User: The target is a Cro/Cl family transcriptional regulator, and the site mixes nonpolar side chains with charges of both signs. How can a binder cover the greasy parts without leaving charged groups stripped of water and unpaired?

Target: MTPLQKVFSIVGGKSALAKHFGILPWAVAKWEKSKVPAERCPDIEALTNSQVTCEELRPDVNWAVLRKKRK

Starting 88-residue minibinder: SRAERIKKALLRHVAEETPTIPELHRQGDSAEITKDKIMVEIVRKAKEKDGLKDVGKHEDVLDAVEEELIKIVTAAKAVVDAEIAANQ

Here is the predicted structure of the unmutated complex.
Amino acid sequence: MTPLQKVFSIVGGKSALAKHFGILPWAVAKWEKSKVPAERCPDIEALTNSQVTCEELRPDVNWAVLRKKRK
Amino acid sequence: SRAERIKKALLRHVAEETPTIPELHRQGDSAEITKDKIMVEIVRKAKEKDGLKDVGKHEDVLDAVEEELIKIVTAAKAVVDAEIAANQ
Repeated sequence: MTPLQKVFSIVGGKSALAKHFGILPWAVAKWEKSKVPAERCPDIEALTNSQVTCEELRPDVNWAVLRKKRK
Repeated sequence: SRAERIKKALLRHVAEETPTIPELHRQGDSAEITKDKIMVEIVRKAKEKDGLKDVGKHEDVLDAVEEELIKIVTAAKAVVDAEIAANQ
């Protein structure tokens, strides 16, 4: 199960995630075929109550540096 | 419009982040990763500093800003690469 599929399971599906962001389900489907946009990851992490993390969604991004800026 | 206000705020934050691009590139970040890190920071700033909590609802604005940012990062990377080549 990919991290994004885990997100779908937690929030109730692709359409539920799209509704949370106020975007079309097609946009969420694009993420499934490519990558989750890095700028969406903090909101997804918060939405899942950290059950799916930024590090899981985009392991290619160095989140430690970005987390320091938030503090 | 709200979309225009969000786009203007995001582009202002892009300008604030632009001076960091050369260092991120020298640290080994690809252009795509550099763009990703800056997108995270400008969205955060728009929400936290400008109170624009709904930025995520504006997919078309985010796409437009990302497209512009890719161009900026690519140009800055080319400048850094030229500087490195000249100093070797």

Reply: Every structure and binding change here is a computational prediction, not a measurement. The binder starts by laying helix 2 across the site, with its V40 against target A38, W63 and L66. Binder E32, D36 and K47 form salt bridges with target K35, R58 and D43, respectively, while E59 on helix 3 pairs with target R40. Each mutant of the binder is made from, and compared with, the best design so far, the incumbent.

User: What does E17G/E32D/K47R do?

Reply: E17, on helix 1, only grazes target K69, while E32 and K47 pair with target K35 and D43. Predicted affinity falls. Both salt bridges survive, and G17 makes no lasting contact. Glycine may destabilize the helix, but its effect cannot be separated from the others.

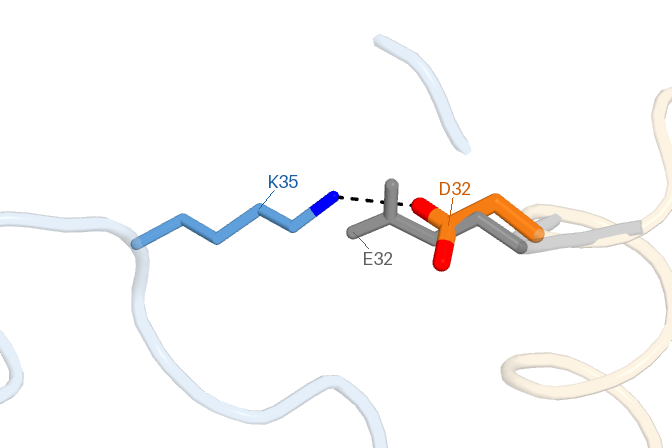
E32D beside target K35, with the old side chain gray, the new one orange and target residues blue. Here and below, any dashes link polar atoms that lie close in one sampled model; the text follows the consensus of the predictions, so the two can differ.

User: And V43K/K47N/E59D?

Reply: V43 rests on target E39, and K47 and E59 bridge to target D43 and R40. This mutant is predicted to bind far worse. N47 loses its partner to K43, which also hydrogen-bonds to the backbone of target E39 but sits near the positive R40. Binder D59 keeps its bridge and touches target I23. Repulsion around the new lysine may contribute.

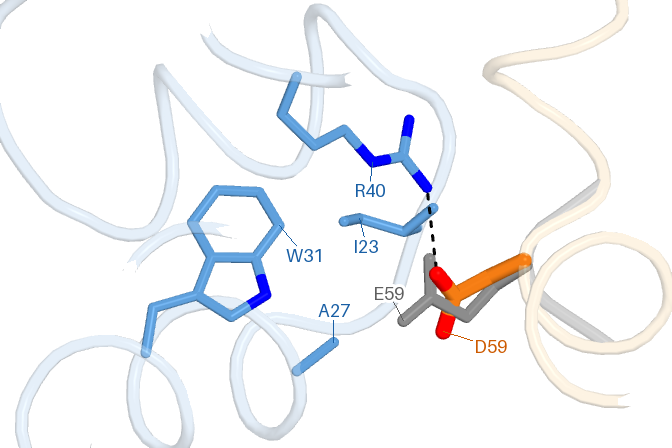
E59D among target I23, A27, W31 and R40.

User: What about E41I alone?

Reply: E41, on helix 2, lies against target L66 and K69. Predicted affinity is about level, so the starting design stays. I41 touches only target L66, whose backbone gains a hydrogen bond from binder R44. The gains and losses may cancel.

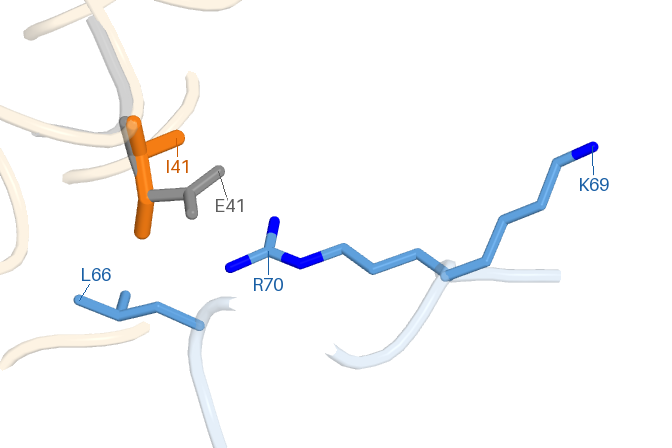
E41I with target L66, K69 and R70.

User: How does K49R/E59M/L69A fare?

Reply: Of these, only E59 engages the target, through its bridge to R40. The set is predicted to strengthen binding and becomes the incumbent. M59 settles on target I23 and A27, and binder K57 now meets target G22; R49 and A69 have no steady partners. Covering a nonpolar patch plausibly repays the lost ion pair, though this mutant alone cannot assign credit.

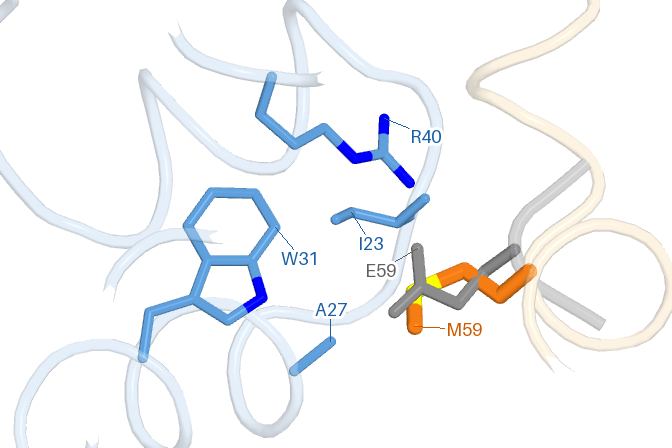
E59M among target I23, A27, W31 and R40.

User: What happens with V43E/K57A/L62M?

Reply: V43 contacts target E39, the loop residue K57 meets target G22, and L62 brushes target R40. The mutant is less likely to bind, by the model. It docks differently, with E43 on target L24, M62 on target W26 and A57 disengaged. An acid facing target E39 may disfavor the earlier arrangement.

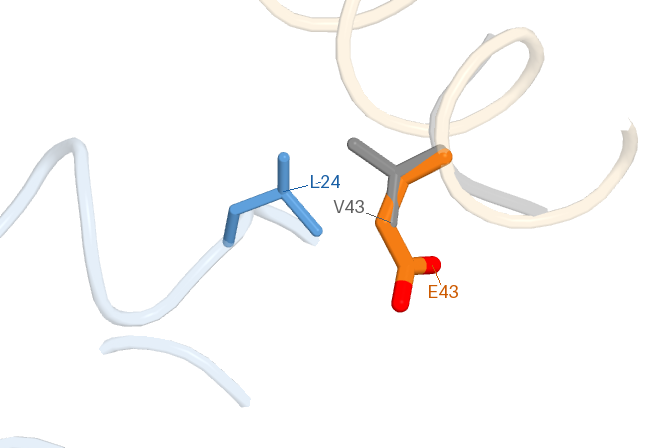
V43E near target L24, with the old binder overlaid on the new pose.

User: And T18P/E41I/I72M?

Reply: E41 lies on target L66 and K69; T18 and I72 make no consistent contact. Predicted affinity falls sharply. The binder shifts, and none of the new residues holds the target. Since E41I was neutral earlier, proline distorting helix 1 is a reasonable suspicion.

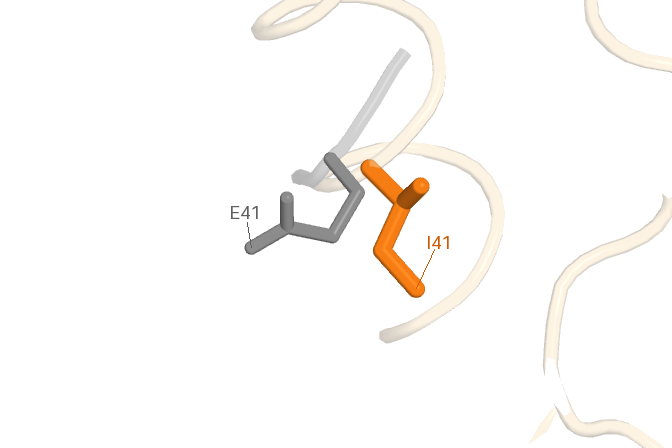
E41I, with the old binder overlaid on the new pose and no target residue near enough to draw.

User: What does P22F/T34V/K37M give?

Reply: K37, on helix 2, touches target L66, while P22 and T34 lack steady contacts. The combination is computed to be favorable and is carried forward. M37 spreads over target N62, V65 and L66, and binder T20 gains a hydrogen bond to target K69. A flexible, uncharged chain probably suits this largely nonpolar patch, although F22 and V34, still without partners, could help indirectly.

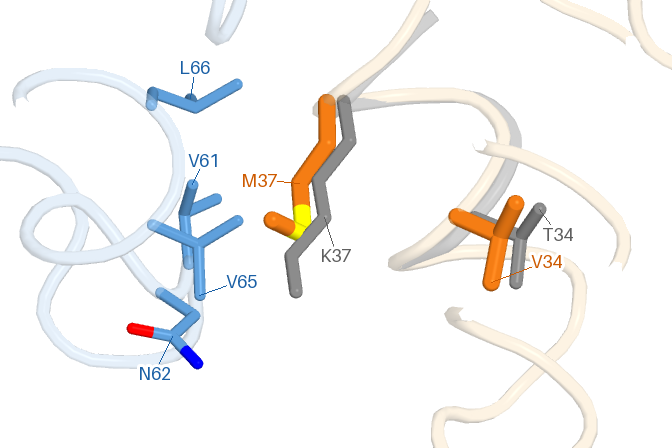
K37M/T34V with target V61, N62, V65 and L66.

User: What about D36L/V40E/M59L?

Reply: D36 touches target A38 and pairs with R58, despite the target's nearby acid D60. V40 covers target A38, W63 and L66, and M59 covers target I23 and A27. By the model, this mutant is far less likely to bind. It cannot be placed reliably, so its contacts are unknown. Removing a salt bridge and pushing a charge into a greasy patch could both be costly.

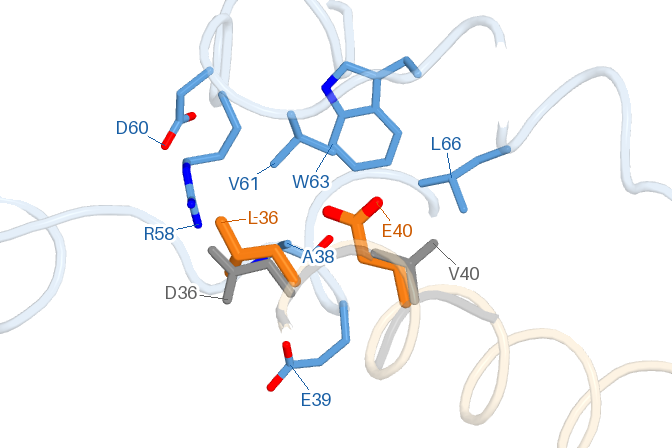
V40E/D36L overlaid on the earlier pose, near target A38, R58, W63 and L66.

User: And I33K/D36L/V40S?

Reply: I33 leans on target D60, D36 pairs with target R58, and V40 sits in the patch around target W63. The edits are predicted to weaken binding greatly, and no dependable arrangement emerges. Leucine cannot pair with arginine, and serine offers little nonpolar surface, so either loss might be responsible.

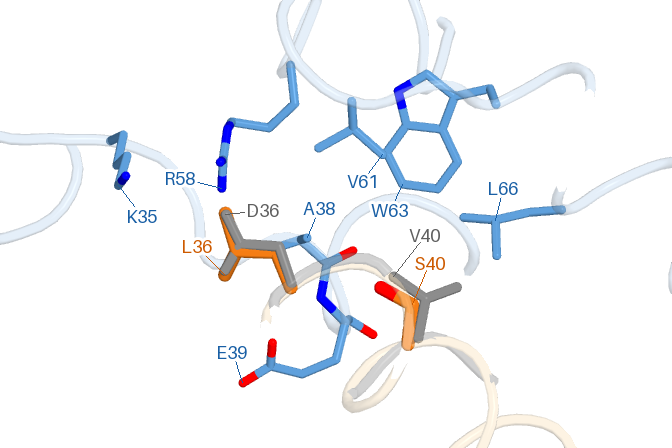
D36L/V40S overlaid on the earlier pose, near target A38, R58, W63 and L66.

User: How about D36A/E48T/G56L?

Reply: D36 bridges to target R58, E48 has no regular partner, and the backbone of G56 hydrogen-bonds to target R40. This set is computed to be strongly unfavorable, with the docking left uncertain. V40 is intact here, so the missing aspartate is a suspect, as is a loop that may need glycine's flexibility.

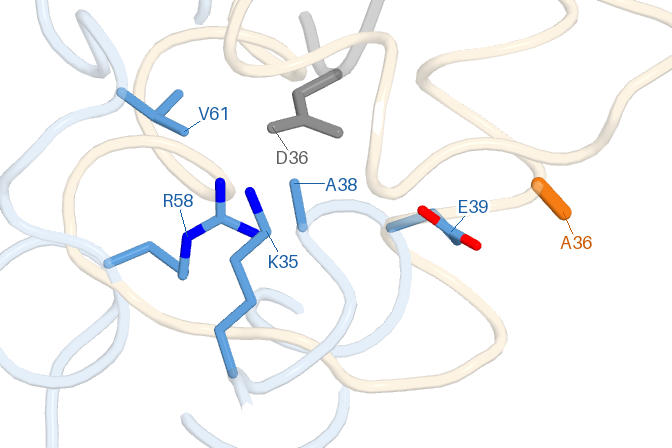
D36A overlaid on the earlier pose, near target K35, A38 and R58.

User: What comes of V40A/E41D/V43L?

Reply: V40 meets target A38, W63 and L66; E41, target L66 and K69; and V43, target E39. The mutant is predicted to bind worse. A40 reaches only target A38 and D41 only target K69, while L43 keeps its predecessor's partner. Binder K45 also comes near the like-charged target K69. The shorter side chains probably leave nonpolar surface uncovered.

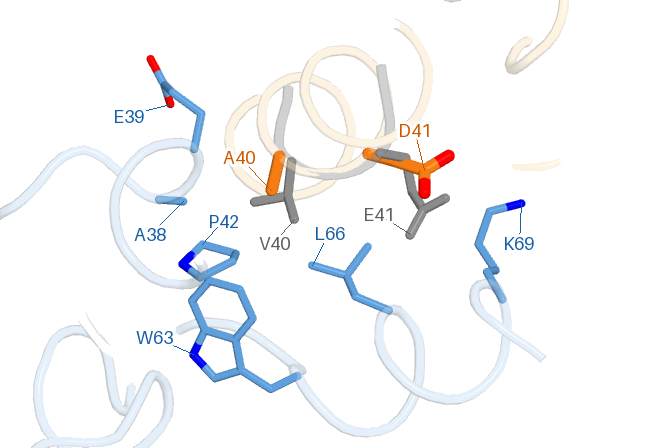
V40A/E41D with target A38, W63, L66 and K69.

User: What if the only edit is M59E?

Reply: M59 lies on target I23 and A27. Restoring glutamate makes predicted affinity fall steeply. The binder repositions, with E59 against target W26. This isolates position 59 and supports the inference that methionine's nonpolar contact is worth more than the original salt bridge.

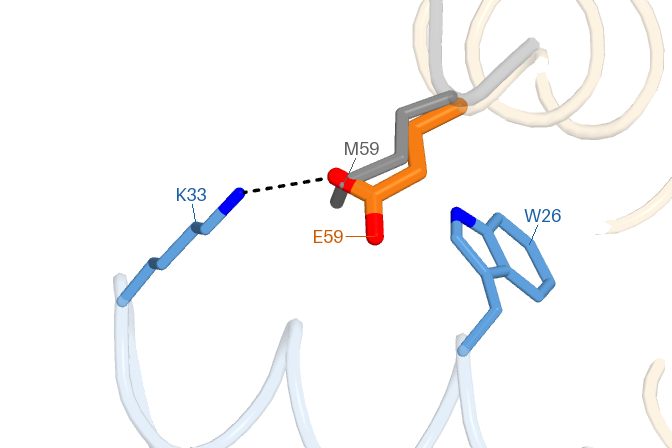
M59E near target W26 and K33, with the old binder overlaid on the new pose.

User: And I84K?

Reply: I84, late in helix 3, has no stable contact with the target. Predicted binding is essentially unchanged, and the incumbent stays. K84 has none either, which probably explains the tolerance.

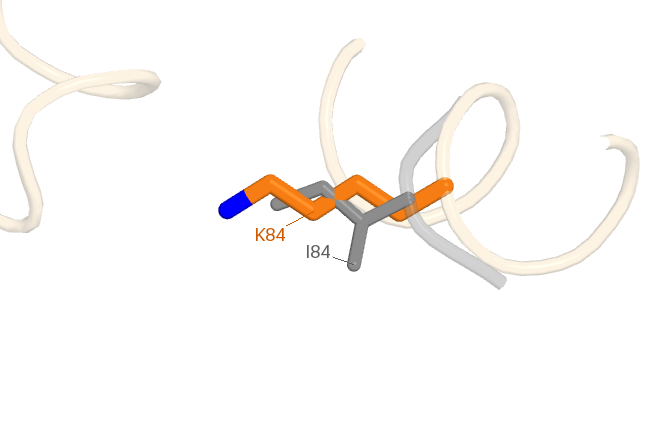
I84K, with no target residue near enough to draw.

User: What does D36Y/E41W/L62S do?

Reply: D36 pairs with target R58, E41 lies along target L66 and K69, and L62 skims target R40. The mutant is predicted to bind much worse and has no trustworthy placement. Bulky rings may crowd the interface, and tyrosine cannot supply aspartate's charge.

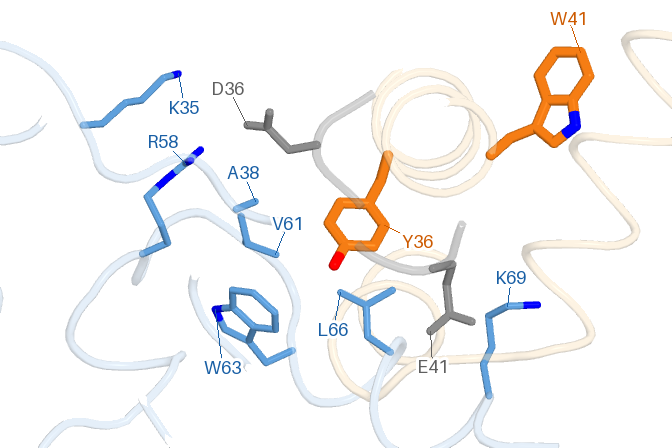
D36Y/E41W overlaid on the earlier pose, near target R58, W63, L66 and K69.

User: And E48F by itself?

Reply: E48, on helix 2, makes no persistent target contact. The edit is computed to be highly unfavorable. The binder docks another way, yet F48 finds no partner either. The contacts do not explain this result.

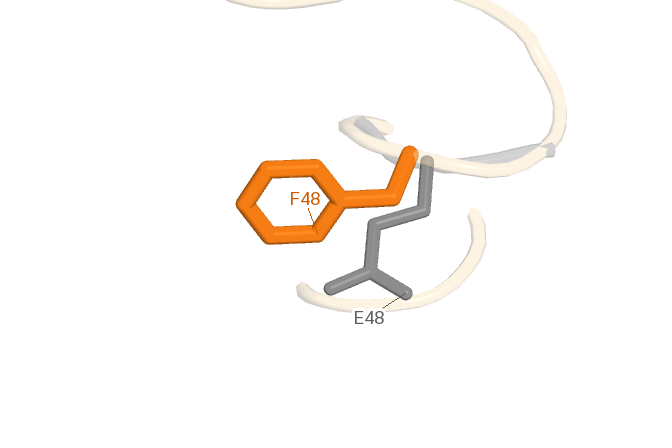
E48F, with the old binder overlaid on the new pose and no target residue near enough to draw.

User: What does E41I do on the present incumbent?

Reply: E41 still rests against target L66 and K69. Predicted affinity rises, and this becomes the incumbent. I41 keeps both contacts, although binder E17 loses a salt bridge to target K69. The same edit was neutral in the starting design, so context matters. Perhaps I41 and M37, a helical turn apart, now form a continuous nonpolar surface over target L66.

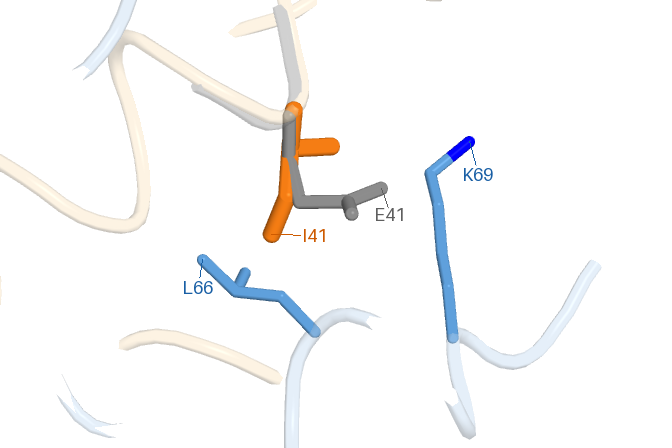
E41I with target L66 and K69.

User: How about K57M?

Reply: K57 now only brushes target F21, G22 and I23. The mutant is about as likely to bind, by the model, and is not kept. M57 touches the same residues just as lightly, probably too little for its chemistry to matter.

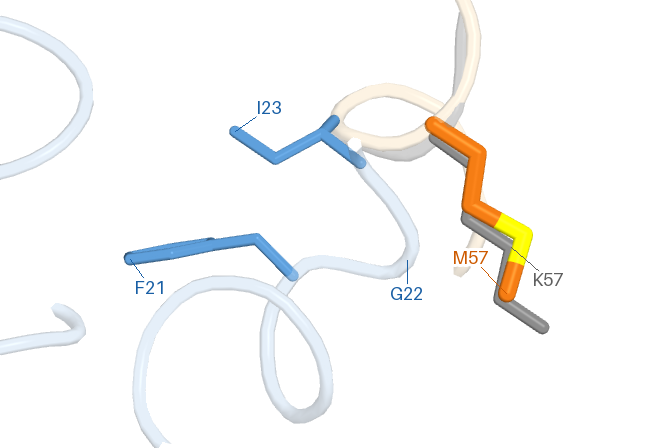
K57M beside target F21, G22 and I23.

User: And R44D/K47N/M59A?

Reply: R44 grazes target L66 and K69, K47 pairs with target D43, and M59 covers target I23 and A27. Together the edits are predicted to weaken binding severely, leaving no credible docking. Giving up both the salt bridge and methionine's reach is a plausible cause.

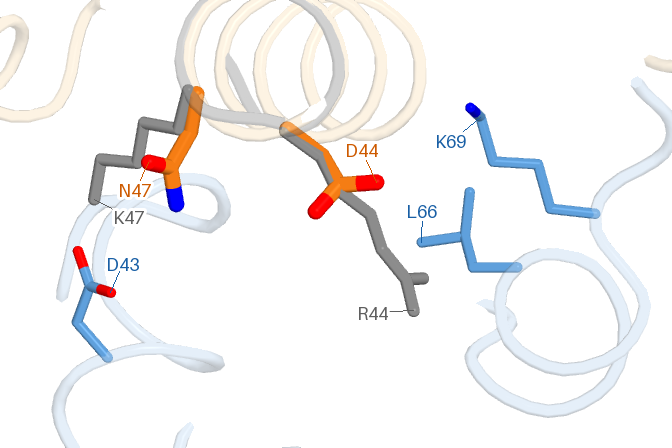
R44D/K47N overlaid on the earlier pose, near target D43, L66 and K69.

User: Which design comes out best overall?

Reply: The incumbent carrying P22F/T34V/K37M/E41I/K49R/E59M/L69A. It is predicted to bind far better than the start, and its interface is modelled with confidence.

Final sequence: SRAERIKKALLRHVAEETPTIFELHRQGDSAEIVKDMIMVIIVRKAKERDGLKDVGKHMDVLDAVEEEAIKIVTAAKAVVDAEIAANQ

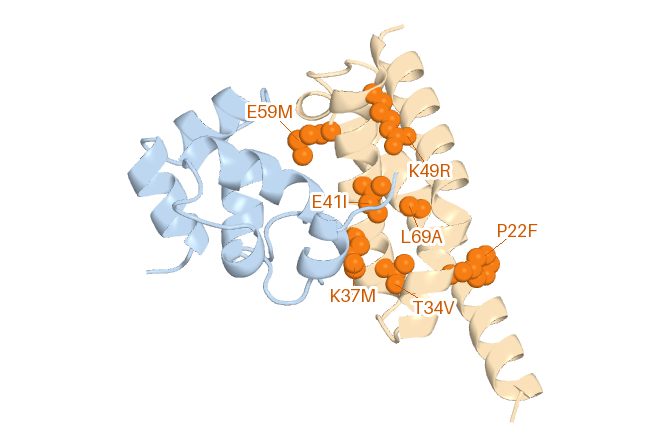
The final complex, with the target pale blue, the binder pale orange and side chains that differ from the start as orange spheres.

User: So what does this target want from a binder?

Reply: The predictions favor a nonpolar stripe on helix 2, with M37, V40 and I41 converging on target L66 and V40 also reaching target A38 and W63. They favor methionine at binder position 59 over target I23 and A27. Single edits support M59 and, in the later background, I41; the case for M37 and V40 rests on combined edits.

Around these patches, the favored design keeps binder E32, D36 and K47 paired with target K35, R58 and D43, and the G56 backbone bonded to target R40. Every mutant lacking D36 is predicted to bind far worse, though each carries other edits.

The predictions argue against small or polar residues at binder position 40, a charge at 43, and losing the lysine at 47, again from combined edits. They also disfavor glutamate at 59 and phenylalanine at 48, the latter a warning that a position without target contacts is not necessarily free to change.